The target is a peptidoglycan domain protein from Gammaproteobacteria.

Target sequence: MNHRFNEAFEMLMGHEGGYVNHPNDPGGATCYGITERVARENGYTGVMRHLPLETARNIARRLWWDRYLCDDLPSSIALQIFDIAFNGGHPVRWLQLAIGVNADGIMGPLTLQAAHQADPRQVILRLNAYRLTYYTALKNWPHFGRGWANRVAGNLLRGAQ

Starting minibinder sequence: SKEQMLKDNEEFYQKRLAKVRAELEAAKSNPDPEYARKSLEGEIKLVEHQRDRMRQEIIELFQ

Co-folded model of the target and the binder:
Amino acid sequence: MNHRFNEAFEMLMGHEGGYVNHPNDPGGATCYGITERVARENGYTGVMRHLPLETARNIARRLWWDRYLCDDLPSSIALQIFDIAFNGGHPVRWLQLAIGVNADGIMGPLTLQAAHQADPRQVILRLNAYRLTYYTALKNWPHFGRGWANRVAGNLLRGAQ
Amino acid sequence: SKEQMLKDNEEFYQKRLAKVRAELEAAKSNPDPEYARKSLEGEIKLVEHQRDRMRQEIIELFQ
Repeated sequence: MNHRFNEAFEMLMGHEGGYVNHPNDPGGATCYGITERVARENGYTGVMRHLPLETARNIARRLWWDRYLCDDLPSSIALQIFDIAFNGGHPVRWLQLAIGVNADGIMGPLTLQAAHQADPRQVILRLNAYRLTYYTALKNWPHFGRGWANRVAGNLLRGAQ
Repeated sequence: SKEQMLKDNEEFYQKRLAKVRAELEAAKSNPDPEYARKSLEGEIKLVEHQRDRMRQEIIELFQ
């Protein structure tokens, strides 16, 4: 429960910088990977440089863990879904494709049931294949592809445990 | 260029948002329409988050 999310959040933070602000950026400042817009929409009223880690943790839990019912998924699959949601991709649709159910993008009871019936190693292989195919097709691949490939490789190694 | 990459990024994510909004409209016919609506509204927030992060990555590339 909280232990699973806390472990996932700390693993995710190994790839995030601290405070970032680009004054001409209409998106505003970012701290712990949380944009100012997201922080304000989720009730934070302080300065972004001082965003508490626990506030960032609570926001990430609500938006990218609880929203995708990650506590109801097998642990190794939940970690993959959380990382896809935060870093880019289609977490629900790719899960649905990987487990062979209708890919409607809605995390419902049939999707959860099939996720528990599936072999989690096969699901993780398929999810990371979809991630890599997605990244290689992006216009930005020449600029960011090394970092994206390294993230996919890390998630494959993590899933092989 | 920075300007072209930012423009391409906006176009890419506007297309994703348009698809999710179309699915949100179609969700009115779902057997559980309120649950489908909440799920897809969450997907809009996800896409906006991913757009904002990529925009920031592009800006930083040219720093």

All structures and binding changes described here come from computational prediction, with nothing measured in the lab.

## Variant 1: Arg16Asp

Arg16Asp, in the binder's first helix, is predicted to make binding much stronger than in the starting design. Arg16 lies against target His90 and hydrogen-bonds to target Tyr134 and the Gly89 backbone. Aspartate gives up the backbone bond, but touches and hydrogen-bonds to both His90 and Tyr134. A short hydrogen-bond acceptor probably suits these rings better than a long, positive donor.

Elsewhere, binder Met5 gains contact with target Asn140 and Phe144, while the losses include binder Asp8's salt bridge to target Lys139. This variant becomes the template, the best design so far, on which the next mutation is made.

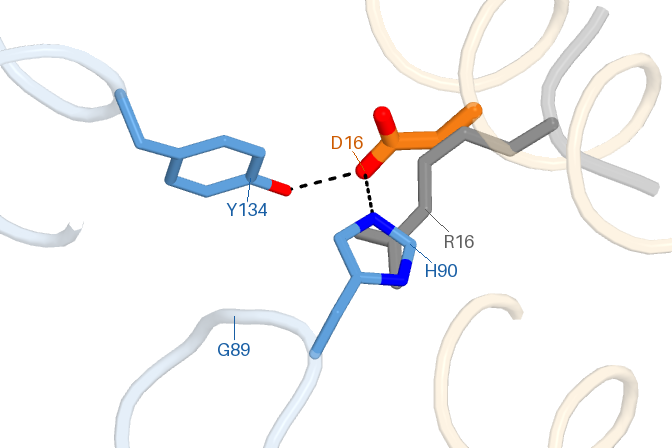
Arg16Asp beside target Gly89, His90 and Tyr134, with the old side chain in gray, the new one in orange and the target's residues in blue. Throughout, dashed lines are the polar contacts of just the one model drawn; the discussion ignores those that don't recur across predictions.

## Variant 2: Arg53Val

For Arg53Val, in the second helix, predicted binding holds steady. In the template, Arg53 forms a salt bridge with target Glu16, rests against Gly33 and Phe86, and hydrogen-bonds to the Phe86 backbone. Valine only grazes target Gly33 and Thr35. The contacts don't explain why losing so much costs so little. The template keeps Arg53.

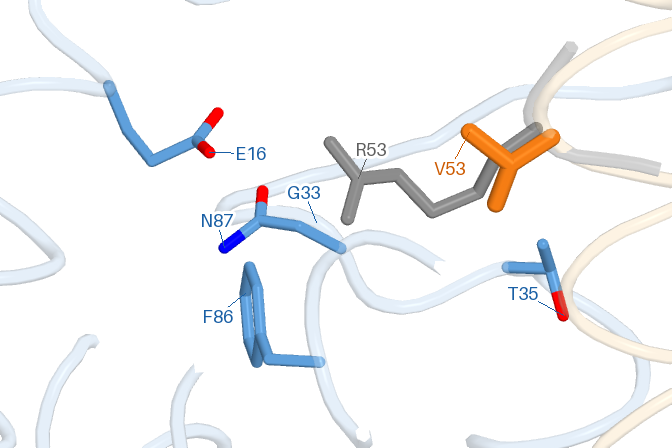
Arg53Val with target Glu16, Gly33, Thr35 and Phe86.

## Variant 3: His49Gln

Once His49Gln is made, the binder is expected to grip the target more loosely than the template does. From the middle of the second helix, both side chains sit against target Thr35, Val38 and Trp64 and hydrogen-bond to the Gly33 backbone. Only histidine also bonds to the Thr35 backbone. Its rigid ring may present polar atoms to this loop in a way that flexible glutamine cannot match, and His49 stays.

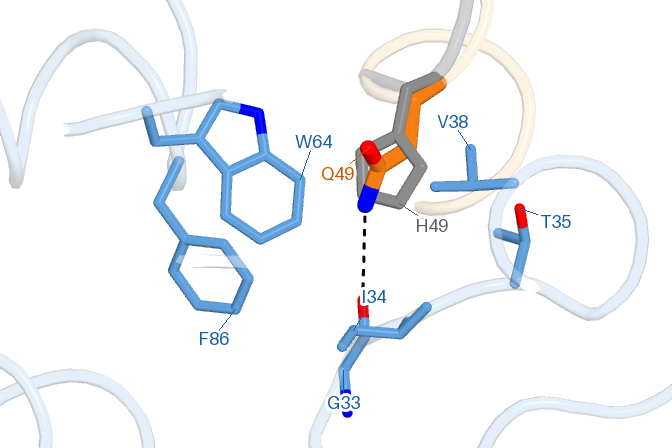
His49Gln among target Gly33, Thr35, Val38 and Trp64.

## Variant 4: Leu46Trp

Leu46Trp is classed as strongly affinity-reducing in the prediction. Leu46, a helical turn from binder His49, nestles against target Ala85 and Pro91. Tryptophan instead meets target Val38, Leu63 and Arg67. Binder His49 and Gln50 lose their hydrogen bonds to the target backbone at Gly33 and Gly89, respectively, and binder Glu43 loses contact with target Tyr68. The bulky indole seems to fit only at its neighbours' expense, so leucine is retained.

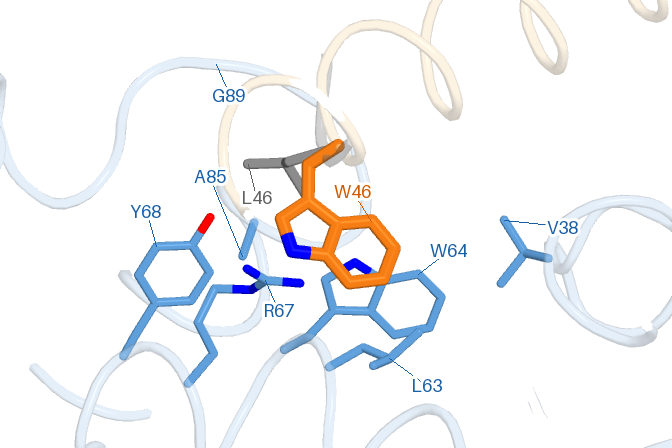
Leu46Trp with target Val38, Leu63, Arg67 and Ala85.

## Variant 5: Ser39Phe

Ser39Phe makes the modelled binding stronger. Serine, early in the second helix, contacts only target Ile106. Phenylalanine keeps that contact and extends to target Arg67, Tyr68, Val92 and Met107, while its backbone hydrogen-bonds to Arg67. The likely benefit is that the ring covers a largely hydrophobic patch that serine is too small and polar to fill.

Binder Leu46 also leaves target Ala85 and Pro91, and in this model lies against Trp64, Arg67 and Tyr68. The template now carries Arg16Asp/Ser39Phe.

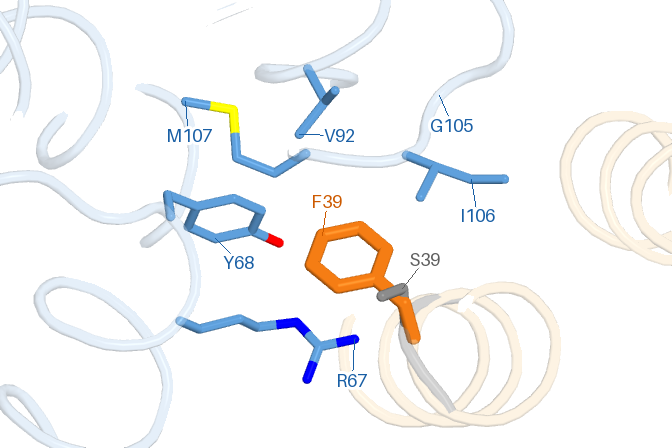
Ser39Phe among target Arg67, Tyr68, Val92, Ile106 and Met107.

## Variant 6: Ala36Ser

For Ala36Ser, computed binding is about level with the new template. Ala36, a turn before binder Phe39, rests its methyl group on target Ile106, whereas serine hardly touches that residue. A hydroxyl has little to offer an isoleucine side chain, but this small contact appears dispensable. The mutation is not carried forward.

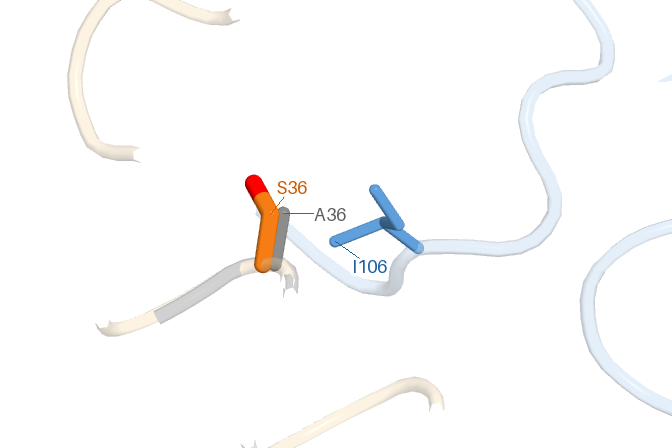
Ala36Ser next to target Ile106.

## Variant 7: Phe39Met

With Phe39Met in place, the binder is predicted to hold the target less tightly than the template does. Methionine still reaches target Tyr68 and Met107 but lets go of Arg67, Val92 and Ile106. Binder Glu43 also loses its salt bridge to target Arg67, though it gains a hydrogen bond to His90. Hydrophobicity alone apparently isn't enough here, and a broad, flat ring probably covers the patch better than a slender chain. Phe39 stays.

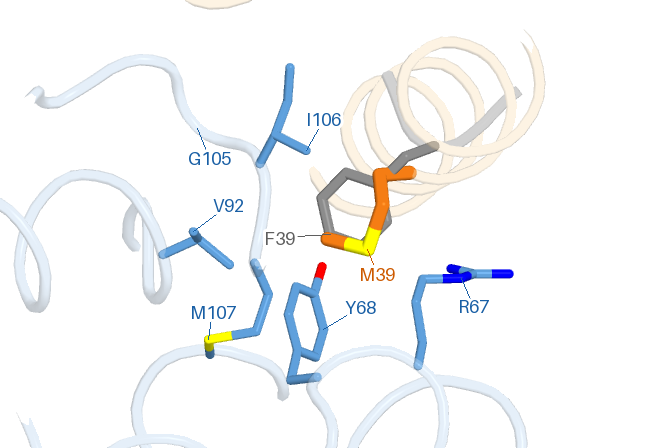
Phe39Met with target Arg67, Tyr68, Val92, Ile106 and Met107.

## Variant 8: Asp52Glu

The prediction classes Asp52Glu as affinity-neutral. Asp52, on the second helix, forms a salt bridge with target Arg37. The longer glutamate preserves it and adds a hydrogen bond to target Thr35. That bond may do no more than repay the cost of ordering a more flexible side chain. The template is unchanged.

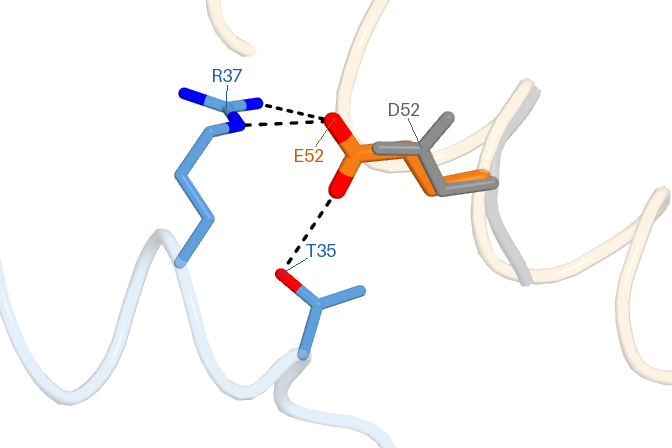
Asp52Glu beside target Thr35 and Arg37.

## Variant 9: Asp52Ala

Asp52Ala makes no real difference to predicted binding. Alanine removes the salt bridge to target Arg37 and leaves only a glancing contact with Thr35. This suggests the charge pair contributes little overall, as often happens when charged groups interact about as well with water as with each other. Asp52 remains.

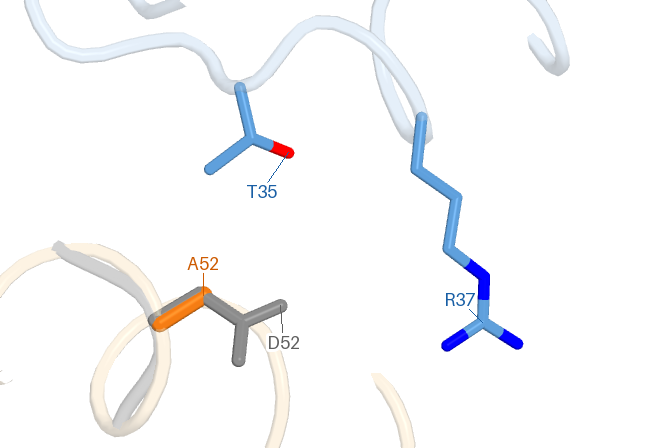
Asp52Ala beside target Thr35 and Arg37.

## Variant 10: Asp52Tyr

For Asp52Tyr, binding to the target is expected to stay about the same. Tyrosine exchanges the bridge to target Arg37 for hydrogen bonds to target Asp25 and the backbones of Gly27 and Gly28, and it leans on Gly27 and Thr35. Binder His49 meanwhile loses its bond to target Gly33. With acidic, small and aromatic residues all faring alike, position 52 looks permissive. The template keeps aspartate.

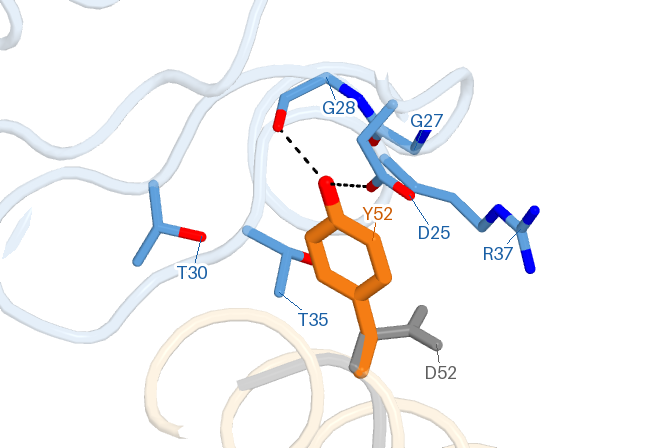
Asp52Tyr with target Asp25, Gly27, Gly28, Thr35 and Arg37.

## Variant 11: Gln50Asn

After Gln50Asn, the modelled binder grips about as tightly as the template. Gln50, midway along the second helix, hydrogen-bonds to the backbone of target Asn87 and sits against Gly88. Asparagine carries the same amide on a shorter chain and merely skims target Phe86, Gly88 and Gly89. The longer reach seems unnecessary, but shortening it gains nothing, so Gln50 stays.

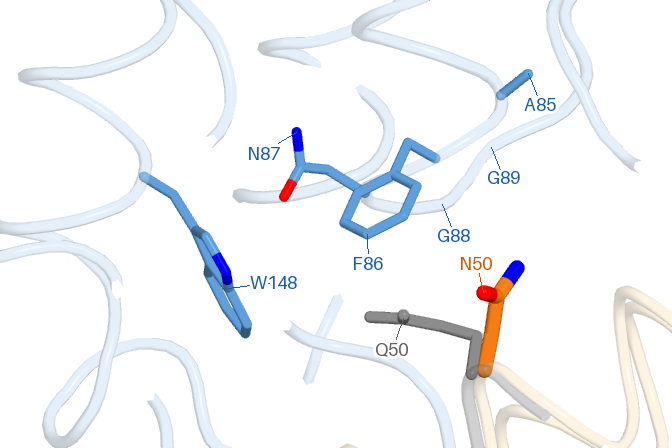
Gln50Asn near target Phe86, Asn87, Gly88 and Gly89.

## Variant 12: Leu61Arg

Leu61Arg comes out as affinity-neutral in the computation. Leu61, near the binder's C-terminus, lies against target His143, while arginine only brushes His143 and Phe144. At this end of the helix the new charge can plausibly point into solvent, and the lost contact seems minor. Leucine is kept.

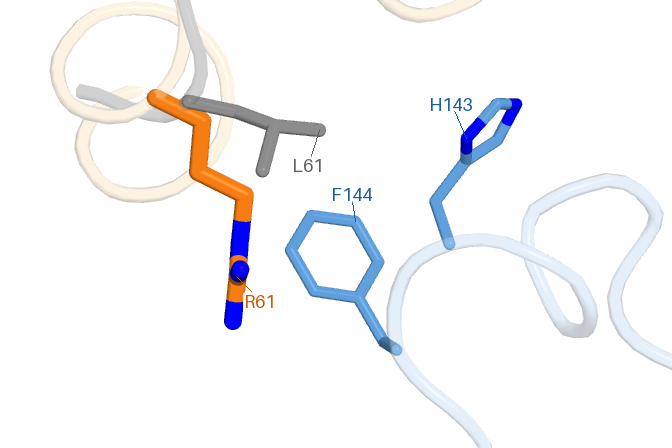
Leu61Arg beside target His143 and Phe144.

## Variant 13: Leu46Pro

Leu46Pro is predicted to make binding weaker. The template's leucine contacts target Trp64, Arg67 and Tyr68, whereas proline meets target Ala85, Gly88 and Pro91. Binder Phe39 also loses its hold on target Arg67 and Tyr68, and new contacts elsewhere do not appear to compensate. Proline lacks the backbone NH needed for helical hydrogen bonding, so it may distort the second helix as well as fill the site differently. Leu46 stays.

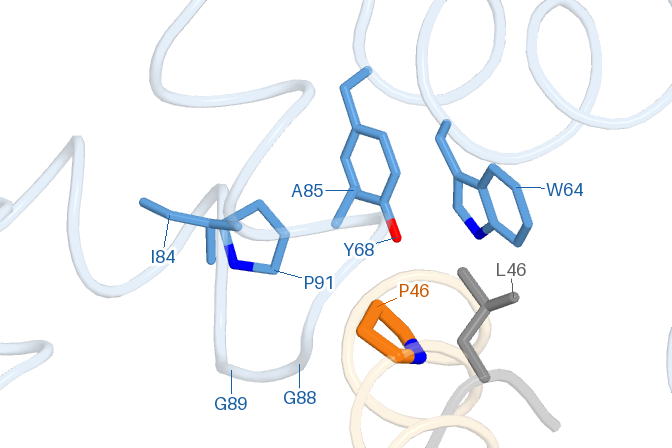
Leu46Pro among target Trp64, Tyr68, Ala85, Gly88 and Pro91.

## Variant 14: Gln50Tyr

For Gln50Tyr, modelled binding is steady. Tyrosine keeps the contact with target Gly88 and replaces the bond to the Asn87 backbone with bonds to target Trp64 and the Ala85 backbone. Together with the asparagine result, this suggests that position 50 accepts polar side chains of quite different sizes without relying on any particular hydrogen bond. The template is unchanged.

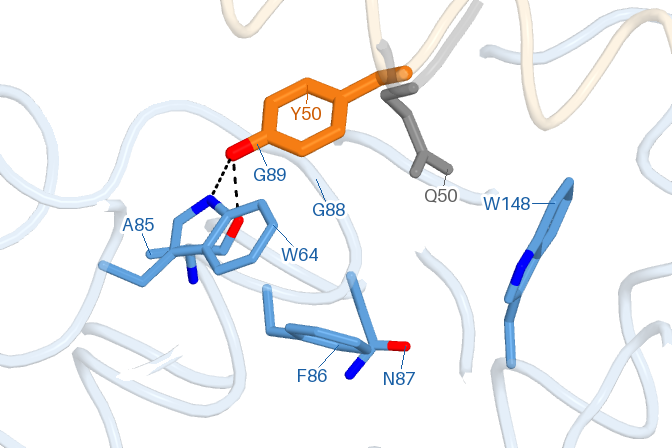
Gln50Tyr with target Trp64, Ala85, Asn87 and Gly88.

## Variant 15: Gly42Ser

Once Gly42Ser is made, the binder is expected to hold on about as well as the template does. At this second-helix position, glycine and serine both make only marginal contact with target Arg67. There seems to be room for a small side chain, but the hydroxyl finds no partner on the target. Gly42 remains.

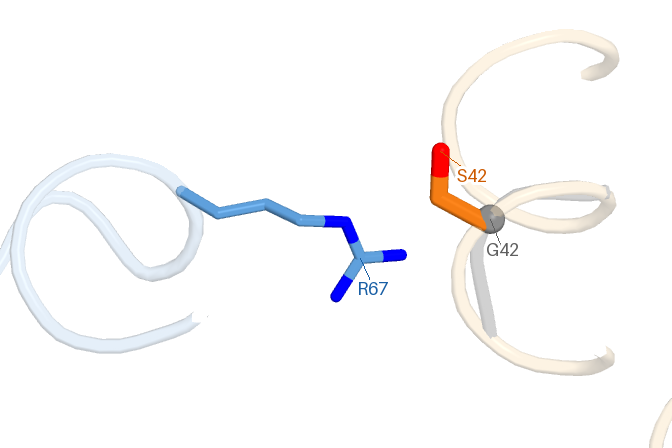
Gly42Ser next to target Arg67.

## Variant 16: Glu57Ser

Glu57Ser is predicted to be affinity-neutral. Glu57, late in the second helix, rests against target Phe144 without forming a salt bridge to the target. Serine maintains that contact, so neither glutamate's length nor its charge appears necessary. The mutation is not adopted.

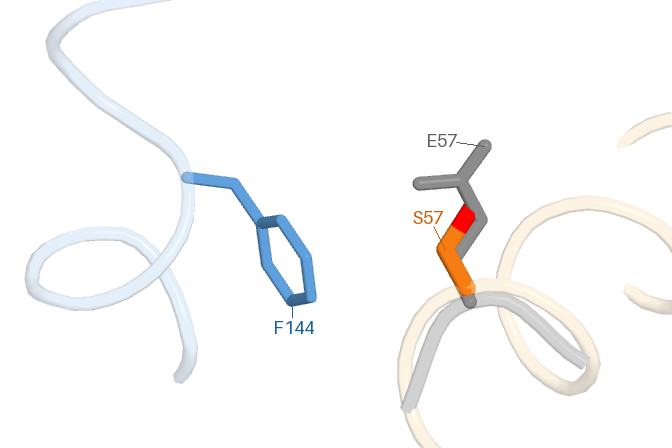
Glu57Ser next to target Phe144.

## The resulting design

The best design overall is Arg16Asp/Ser39Phe. It is predicted to bind much more strongly than the starting sequence, and its interface is modelled with confidence.

Final sequence: SKEQMLKDNEEFYQKDLAKVRAELEAAKSNPDPEYARKFLEGEIKLVEHQRDRMRQEIIELFQ

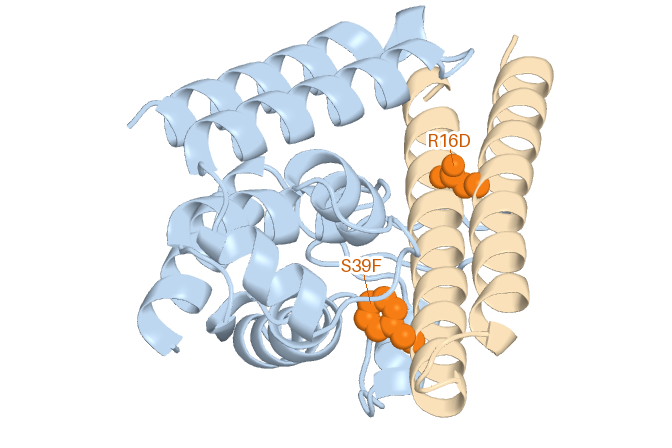
The whole final complex, with the target in pale blue, the binder in pale orange and the Arg16Asp/Ser39Phe side chains as orange spheres.

## What this target wants

The predictions point most clearly to binder positions 16, 39, 46 and 49. At 16 they favor a short, acidic hydrogen-bond acceptor facing target His90 and Tyr134. At 39 they favor an aromatic ring spanning target Arg67, Tyr68, Val92, Ile106 and Met107. Position 46 does best with a medium-sized, helix-friendly leucine, and position 49 with a histidine that bonds to the target backbone at Gly33 and Thr35 while resting against Val38 and Trp64.

The same predictions argue against arginine at 16, serine or methionine at 39, tryptophan or proline at 46, and glutamine at 49. Binder positions 36, 42, 50, 52, 53, 57 and 61 tolerate the substitutions tried, though only single mutations are tested. Extra hydrogen bonds at 50 and 52 bring no predicted gain, so the priority is to keep Asp16, Phe39, Leu46 and His49 well seated on the target.